Side-chain replacements in an antibody Fv against a glycosyltransferase family 2 protein

The target is a glycosyltransferase family 2 protein from Eubacteriales, possibly a single domain of it: MKPLISVIVPIYKVEKYLAICVDSLLRQSYGNLEVILVDDGSPDECPAICDKYQNKDNRIKVIHKKNGGLSDARNVGLDIAQGEYVAFVDSDDFVDEDYIYKLYNALQQNRTSIAVCGSNMCDSG

Starting Fv (each chain numbered sequentially; H: marks heavy-chain residues, L: light-chain residues, and target residues have no prefix): VH: QVQLVQSGAEVKKPGSSVKVSCKAFGGSSNRLDYSWVRQAPGQGLEWMGRIYPVIGKANYAQKFQGRVTLIADKSTNTAYMELSSLRSEDTAVYYCAGESYLSAGDGLGIWGQGTMVTVSS VL: DIQMTQSPSSLSASVGDRVTITCRASQGIYSYLAWYQQKPEKAPKSLIYAASYLQSGVPSRFSGSGSGTDFTLTISSLQPEDFATYYCQQYRSERLTFGGGTKVEIK

In silico complex, binder last:
């Protein structure tokens, strides 16, 4: 009963790091993931690396877009994310096998705190 | 095509250390991550650890944690494996094996010739 | 750590036979499995990655299948040069593990 989590990875000029990052995400103990690789018009080998991963693991989704910067790449990933929760991971990071599980636990604790506090009067809206 | 050439055979006393080198030549030799795999006489393959030279990070099999140190020298395209506190059961052939980040997820595609390390009293 | 169990530990077969080697993981590894061939006194050689993809230069008589926990290496028509020991290896986790090996002897 674990919800789907979308992991958005914006990618630009990181060909040396990308495989290390993506492999670490695919090795997560939290298995119900979609990993959204957003190629922000990278001029190096990143686009081809992304396509190789998509062919090898059906949890991978790849978007190739014109360069528009980090915030734009994250927004493009958000537009297609289907997960109940979303996480952002930098393409030059290596994350341990429990990284997403720890984030999920932290989100559950924060949501619980927010839900307890959410009885206040709504402004006009 | 990438080739991995390892240092020569070594004979060691118990309690000493050994350092095996693995030099990469050719094509994309500067784009490798290195694993070390050993094989005792008549036994199977045993993964010891892996180093990612680009980020300077290594991870180790639990069995070797604390006794093995992996090092990469990007300037010479050479990886090193140092095993300390040698015992007779460390007698084995030690292989380096490489994976290019351009061939991500393709397993250990490139293997060195192996280095025999004999630990005898 | 993920345990990898190979079957059988050894087998004998004739040239031309279809040979099947199995590998079971102690937990799901998706398709993150490789197969290696090792001849006596030689380094291992990569045959298959991602459970089913043939490495460059590997003869088409070799094939791999499976996902999850159960995997198979098949040699469709055994040749004299296929006398070797075969290993599976998972790379689903940061700590890689090999199967115990299957020695294939030619009658």
């Amino acid at each position: 009963m674990k919800p789907l989590i979308s992991v958005i990875v914006p990618i630009y000029k990181v060909e040396k790091y990308l495989a290390i990052c993506v492999d670490s995400l695919l090795r997560q103990s939290y298995g119900n993931l979609e990993v959204i690789l957003v190629d922000d018009g990278s001029p190096d080998e990143c686009p081809a690396i992304c396509d190789k991963y998509q062919n090898k693991d059906n949890r991978i989704k790849v978007i190739h877009k014109k360069n528009g910067g980090l915030s734009d790449a994250r927004n493009v990933g958000l537009d297609i994310a289907q997960g109940e929760y979303v996480a952002f991971v930098d393409s030059d990071d290596f994350v341990d096998e429990d990284y997403i599980y720890k984030l999920y636990n932290a989100l559950q604790q924060n949501r619980t705190s927010i839900a307890v506090c959410g009885s206040n009067m709504c402004d006009s809206g | 095509q990438v080739q991995l050439v390892q240092s020569g055979a070594e004979v060691k006393k118990p309690g000493s250390s050994v350092k095996v080198s693995c030099k990469a030549f050719g094509g994309s030799s500067n784009r490798l991550d290195y694993s070390w795999v050993r094989q005792a006489p008549g036994q199977g393959l045993e993964w010891m650890g892996r180093i990612y030279p680009v980020i300077g990070k290594a991870n180790y099999a639990q069995k070797f944690q604390g006794r093995v140190t992996l090092i990469a020298d990007k300037s010479t395209n050479t990886a090193y494996m140092e095993l300390s506190s040698l015992r007779s059961e460390d007698t084995a052939v030690y292989y380096c094996a490489g994976e290019s980040y351009l061939s991500a997820g393709d397993g250990l595609g490139i293997w060195g010739q192996g280095t025999m390390v004999t630990v005898s009293s | 750590d993920i345990q990898m169990t190979q079957s059988p530990s050894s087998l004998s077969a004739s040239v031309g036979d279809r040979v099947t080697i199995t590998c079971r993981a102690s937990q799901g590894i998706y398709s993150y499995l490789a197969w290696y061939q090792q001849k006596p006194e030689k380094a291992p050689k990569s045959l298959i990655y991602a459970a089913s993809y043939l490495q460059s230069g590997v003869p088409s008589r070799f094939s791999g299948s499976g996902s999850g926990t159960d995997f198979t290496l098949t040699i469709s028509s055994l040749q004299p040069e296929d006398f070797a020991t075969y290993y599976c290896q998972q790379y689903r986790s940061e700590r890689l593990t090999f199967g115990g090996g299957t020695k294939v002897e030619i009658k």

All structures and binding effects here are computed predictions, with nothing measured in the lab.

1. Changing H:glycine 56 to aspartate and L:arginine 92 to leucine gives a predicted gain. In CDR-L3, L:Arg92 lies against Arg27 and hydrogen bonds to the backbone of Arg27 and Gln28, but its positive charge is close to that of Arg59. Leucine stays against Arg27 and makes a backbone hydrogen bond to it, without the charge. Position H:56 in CDR-H2 has no lasting contact before or after, so relief of repulsion is the likelier explanation, although the replacements are not tested separately. Both enter the working design.

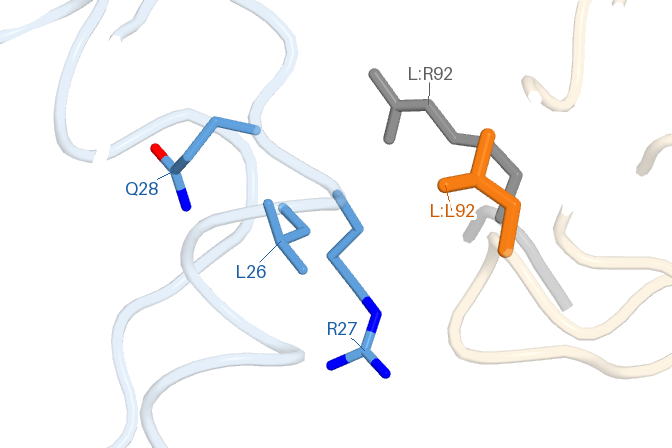
L:arginine 92 to leucine beside Leu26, Arg27 and Gln28, with the old side chain in gray, the new one in orange and target residues in blue. Each close-up shows one of several predicted models, with close polar atoms joined by dashes; the text follows the consensus of the predictions, so the two can differ.

2. Replacing H:leucine 102 with glutamate and H:aspartate 106 with glutamine produces a large predicted loss. Beforehand, these CDR-H3 residues face charged partners: H:Leu102 rests against Glu15 and Glu45, and H:Asp106 forms a salt bridge with Lys56. The variant cannot be placed reliably on the target, so its contacts are unknown. Putting a carboxylate between acidic residues and neutralizing a salt bridge are both plausible causes. Neither replacement is kept.

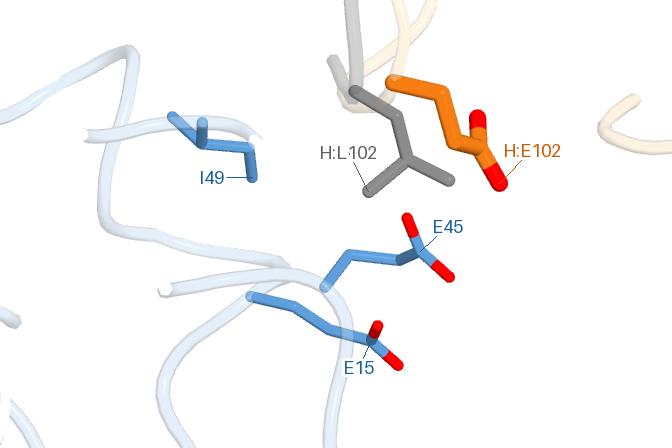
H:leucine 102 to glutamate, shown with Glu15, Glu45 and Ile49.

3. With H:alanine 104 changed to serine and L:serine 31 to alanine, the Fv is expected to be a weaker binder. H:Ala104 in CDR-H3 nestles against the helix residues Lys52 and Tyr53 and makes a backbone hydrogen bond to Lys56. Serine gives these up for a hydrogen bond to Asp23. Since L:31 in CDR-L1 stays clear of the target either way, I suspect the hydroxyl draws the heavy-chain loop away from a better fit. The working design is unchanged.

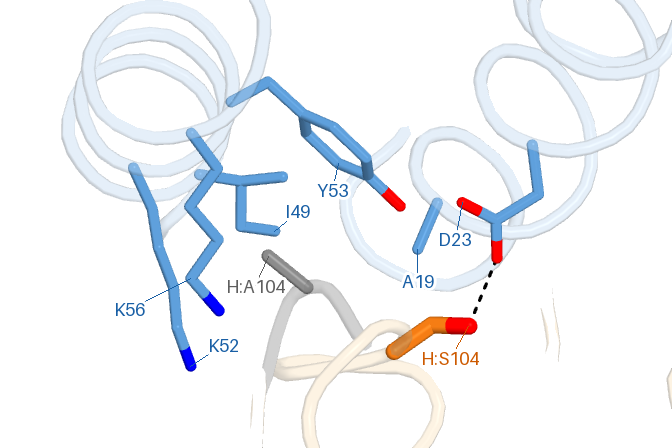
H:alanine 104 to serine, with Asp23, Lys52, Tyr53 and Lys56 among the surrounding residues.

4. This step takes L:tyrosine 30 to aspartate and L:tyrosine 49 to leucine, and the predicted loss is large. L:Tyr30 in CDR-L1 both lies against Arg59 and hydrogen bonds to it, whereas the framework residue L:Tyr49 only grazes Lys56. The model finds no trustworthy arrangement for the new complex. Aspartate might seem a natural partner for arginine, but it lacks the ring's reach and flat surface and could be repelled by nearby Asp57. The pair is dropped.

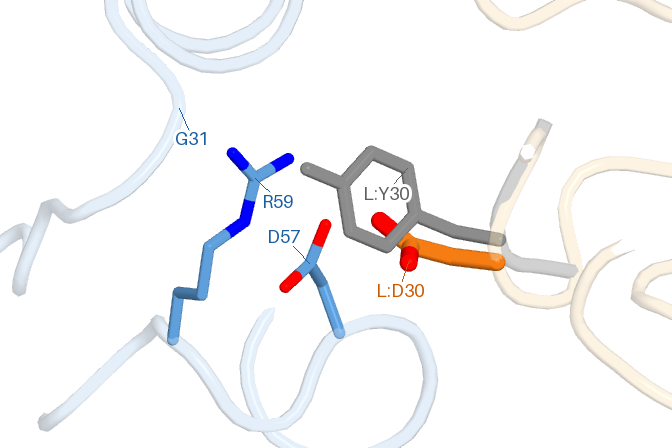
L:tyrosine 30 to aspartate, near Gly31, Asp57 and Arg59.

5. A predicted loss follows from changing H:leucine 102 to tryptophan and L:glutamate 94 to glutamine. Tryptophan meets the same Glu15 and Glu45 as leucine. In CDR-L3, L:Gln94 keeps the contact with Arg27, reaches Glu97 and hydrogen bonds to the Val95 backbone. Elsewhere H:Lys57 gains a salt bridge with Asp96, but H:Ile55 leaves Ile20, H:Tyr101 leaves Glu15, L:Tyr53 loses its hydrogen bond to the Asn55 backbone, and H:Glu99 approaches the like-charged Asp23. The Fv may be shifting to accommodate the bulky indole, at a cost that outweighs the new contacts. Both replacements are discarded.

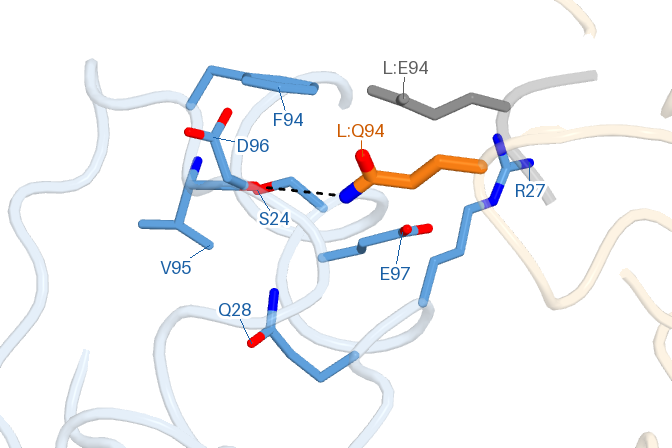
L:glutamate 94 to glutamine, shown with Arg27, Phe94, Val95, Asp96 and Glu97.

6. Exchanging H:valine 54 for asparagine and L:leucine 92 for valine is expected to make a weaker binder. H:Val54 in CDR-H2 offers a nonpolar surface to Tyr17, while asparagine contacts Lys16 instead. L:Val92 still touches Arg27 but lacks the backbone hydrogen bond, perhaps because its branching near the main chain alters the loop. H:Leu102 also loses Glu15, which pairs with H:Arg31. Either replacement could be responsible, and neither goes forward.

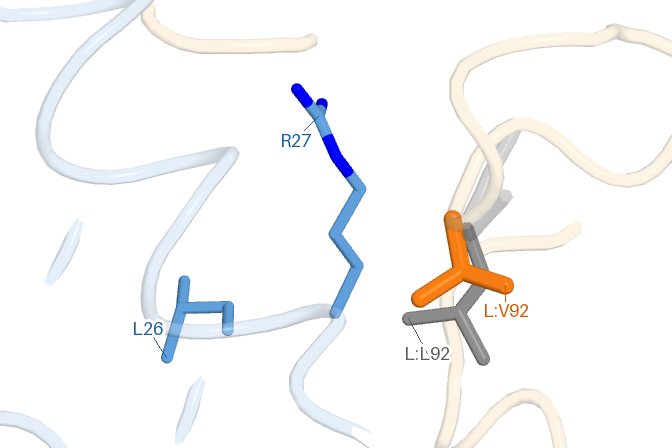
L:leucine 92 to valine, next to Leu26 and Arg27.

7. Here H:tyrosine 52 becomes phenylalanine and H:serine 103 becomes isoleucine, for a large predicted loss. In CDR-H2, either ring sits against Ile20. In CDR-H3, serine brushes Lys52 and Lys56, and isoleucine brushes only Lys52. H:Arg31 even gains a salt bridge to Glu15, and L:Tyr32 a contact with Leu26, so the contacts do not explain the size of the drop. A bulky, branched residue at H:103 might strain the loop, but that is a guess. The working design stays as it is.

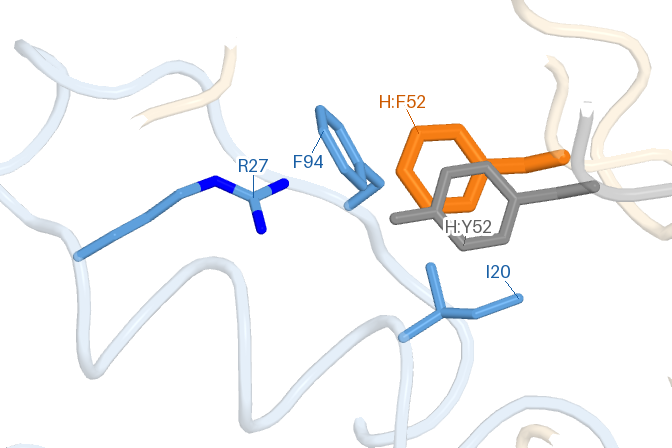
H:tyrosine 52 to phenylalanine, with Ile20, Arg27 and Phe94.

8. After changing H:lysine 57 to arginine and L:leucine 96 to tryptophan, the Fv is expected to be a stronger binder. H:Lys57 in CDR-H2 lies along Phe94. Arginine preserves that contact and adds a salt bridge to Asp96, which makes chemical sense because its flat guanidinium group suits both aromatic rings and carboxylates. Position L:96 in CDR-L3 makes no persistent contact with the target, though tryptophan could help indirectly by supporting the loops. Both join the working design.

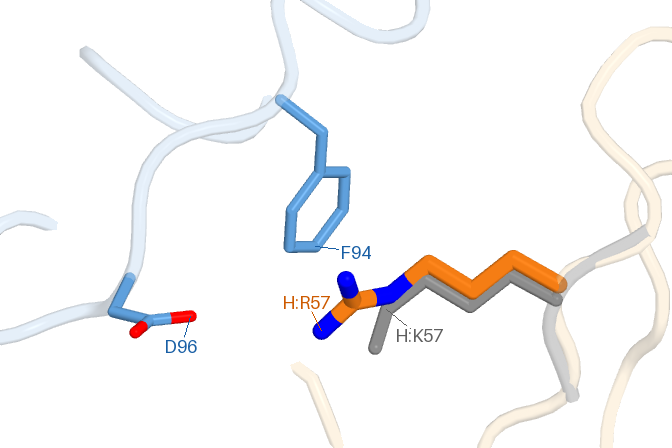
H:lysine 57 to arginine, beside Phe94 and Asp96.

9. Returning H:arginine 57 to lysine while changing L:glutamate 94 to serine brings a predicted loss. Lysine retains Phe94 but loses the salt bridge to Asp96. Serine swaps an unfavorable approach to Glu97 for a hydrogen bond, yet gives up glutamate's contacts with Arg27 and Phe94, and L:Leu92 also slips off Arg27. The result fits a preference for arginine at H:57, but the reduced coverage of Arg27 could matter as well. Neither change is retained.

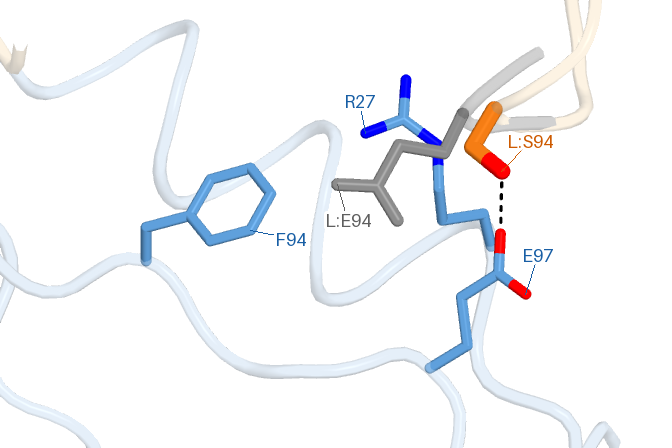
L:glutamate 94 to serine, with Arg27, Phe94 and Glu97.

10. The predicted loss is large when H:arginine 57 goes to leucine and H:alanine 104 to methionine. Leucine still touches Phe94 but cannot pair with Asp96. Methionine keeps alanine's contacts and extends to Ala19 and Ile49. Meanwhile H:Asp106 gains a salt bridge to Lys52, and H:Leu102 loses a backbone hydrogen bond to it. The broader contact at H:104 does not rescue the design: the missing charge at H:57, crowding of CDR-H3, or both may be at fault. The pair is set aside.

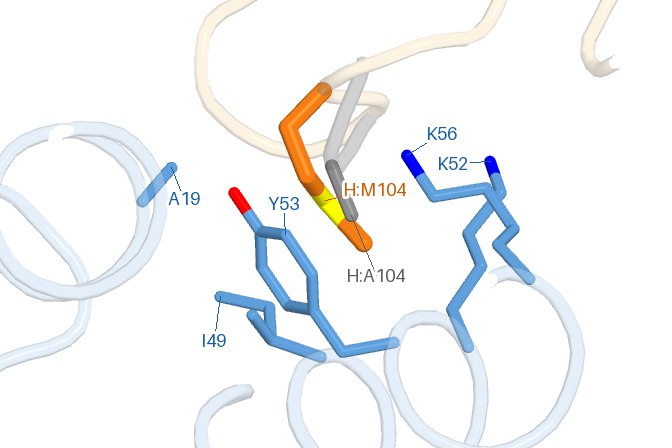
H:alanine 104 to methionine, among Ala19, Ile49, Lys52, Tyr53 and Lys56.

11. Changing H:arginine 57 to tyrosine and H:serine 103 to proline is expected to give a much weaker binder. No dependable binding geometry emerges, so I can only reason from the earlier contacts. Tyrosine cannot reproduce the salt bridge to Asp96. Serine touches Lys52 and Lys56 only lightly, but proline restricts the backbone right beside H:Ala104 and could distort CDR-H3. The working design keeps arginine and serine.

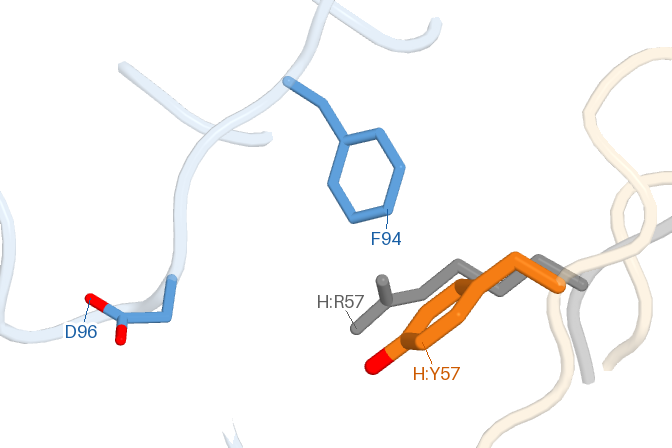
H:arginine 57 to tyrosine, shown with Phe94 and Asp96.

12. Replacing H:glycine 105 with glutamine and L:tyrosine 49 with aspartate leaves predicted binding about level. Glycine in CDR-H3 has only a glancing contact with Lys56, whereas glutamine reaches Asp23 and Tyr53. Aspartate turns the tyrosine's contact with Lys56 into a salt bridge, and L:Glu94 is no longer close to Glu97. These apparent benefits may be offset by the cost of taking polar groups out of water. Neither is adopted, but tolerance of this pair points to L:30 as the likelier problem in step 4.

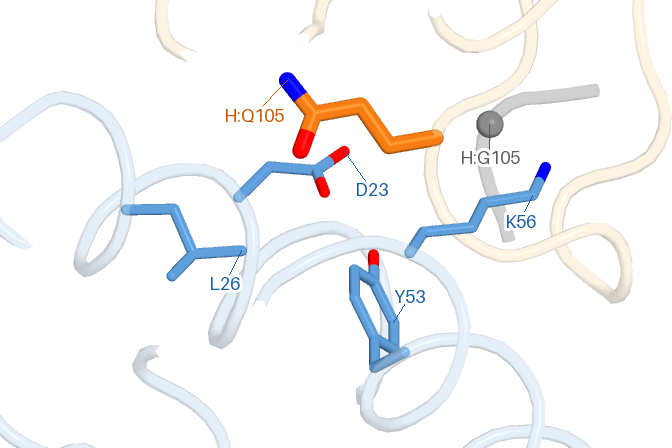
H:glycine 105 to glutamine, near Asp23, Leu26, Tyr53 and Lys56.

13. Taking H:tyrosine 52 to leucine and L:glutamate 94 to leucine yields a predicted gain. H:Leu52 maintains the contact with Ile20, so an aromatic ring appears unnecessary there. L:Leu94 loses Phe94 but stays against Arg27 and removes the negative charge near Glu97. Glutamine and serine also removed that charge in steps that fared worse, so neutrality alone does not guarantee a gain. Leucine's nonpolar surface may suit the arginine's aliphatic stem, though the gain could also come from H:52. Both pass into the working design.

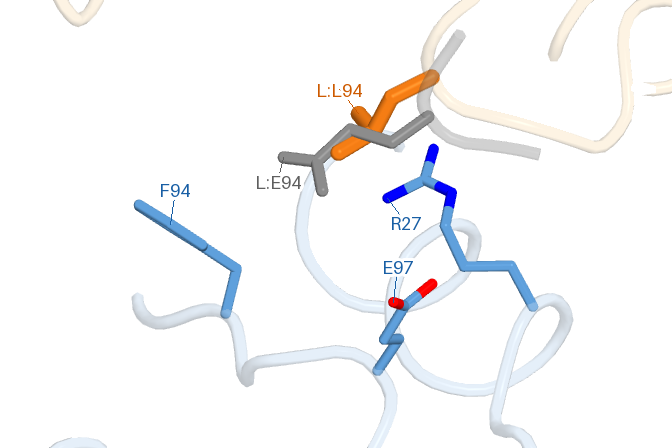
L:glutamate 94 to leucine, beside Arg27, Phe94 and Glu97.

14. Switching L:tyrosine 30 to glutamine and L:tyrosine 53 to glutamine results in a large predicted loss. L:Gln30 still hydrogen bonds to Arg59 but no longer lies against it. In CDR-L2, L:Gln53 loses the tyrosine's hydrogen bond to the Asn55 backbone and finds no other partner. The rings probably supply surface and reach that a flexible amide cannot. Both tyrosines stay.

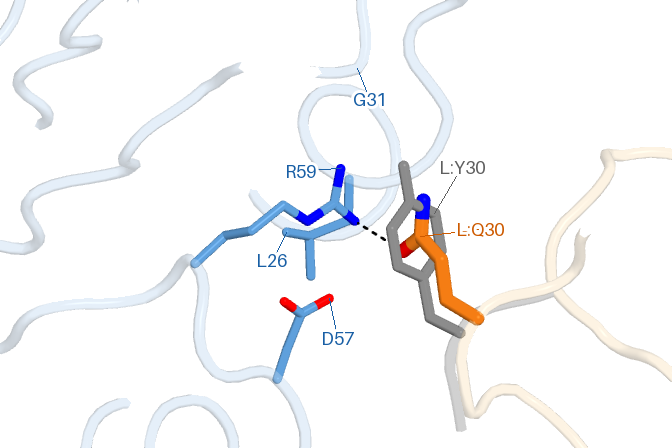
L:tyrosine 30 to glutamine, with Leu26, Gly31, Asp57 and Arg59.

15. With L:tyrosine 30 replaced by asparagine and L:tyrosine 91 by histidine, the Fv is expected to be a weaker binder. The short asparagine only skims Asp57 and Arg59, giving up tyrosine's hydrogen bond and close fit. Position L:91 in CDR-L3 does not engage the target in either form. That points to L:30, although an indirect effect of histidine cannot be excluded. Neither replacement is carried forward.

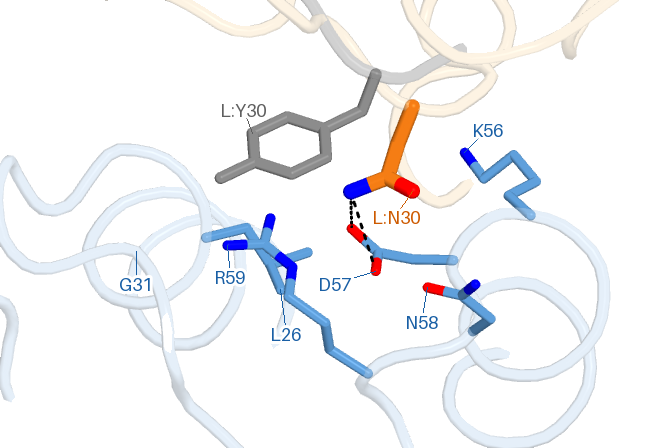
L:tyrosine 30 to asparagine, shown with Lys56, Asp57, Asn58 and Arg59.

The best design overall is the working design from step 13, carrying H:Leu52, H:Asp56, H:Arg57, L:Leu92, L:Leu94 and L:Trp96. It shows a large predicted gain over the start, and its interface is modelled with confidence.

Final sequence: VH: QVQLVQSGAEVKKPGSSVKVSCKAFGGSSNRLDYSWVRQAPGQGLEWMGRILPVIDRANYAQKFQGRVTLIADKSTNTAYMELSSLRSEDTAVYYCAGESYLSAGDGLGIWGQGTMVTVSS VL: DIQMTQSPSSLSASVGDRVTITCRASQGIYSYLAWYQQKPEKAPKSLIYAASYLQSGVPSRFSGSGSGTDFTLTISSLQPEDFATYYCQQYLSLRWTFGGGTKVEIK

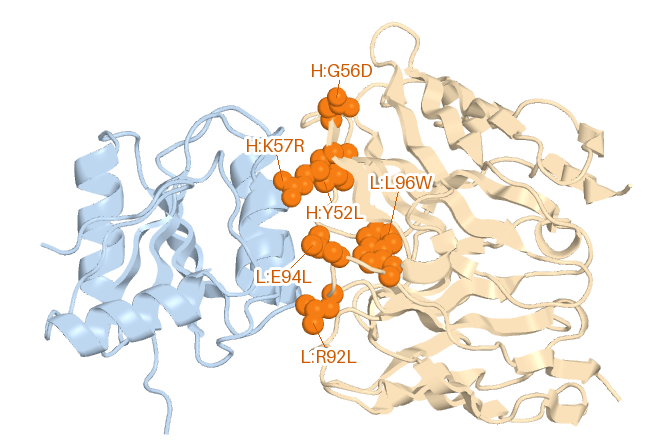
The whole final complex, with the target in pale blue, the binder in pale orange and side chains that differ from the start as orange spheres.

So what does this target want? Because the replacements come in pairs, preferences at single positions remain inferences. The predictions favor nonpolar CDR-H2 side chains (H:Leu52, H:Val54 and H:Ile55) over the patch formed by Tyr17, Ile20 and Phe94. They also favor arginine at H:57 against Phe94, although its salt bridge to Asp96 is not evident in the final model. In CDR-H3, they favor keeping H:Tyr101 and H:Leu102 by Glu15, serine at H:103, and the small H:Ala104 against Lys52 and Tyr53, with backbone hydrogen bonds from H:104 and H:105 to Lys56.

On the light chain, the predictions favor leucines at L:92 and L:94 against Arg27, and tyrosines at L:30 for Arg59 and L:53 for the Asn55 backbone. L:Tyr32 contacts Asp57 but was never varied. They disfavor like charges near Arg59, Glu97 or the Glu15 and Glu45 pair, bulky or rigid replacements from H:102 to H:104, and trading a well-seated ring or nonpolar side chain for a polar one, even when it offers a hydrogen bond.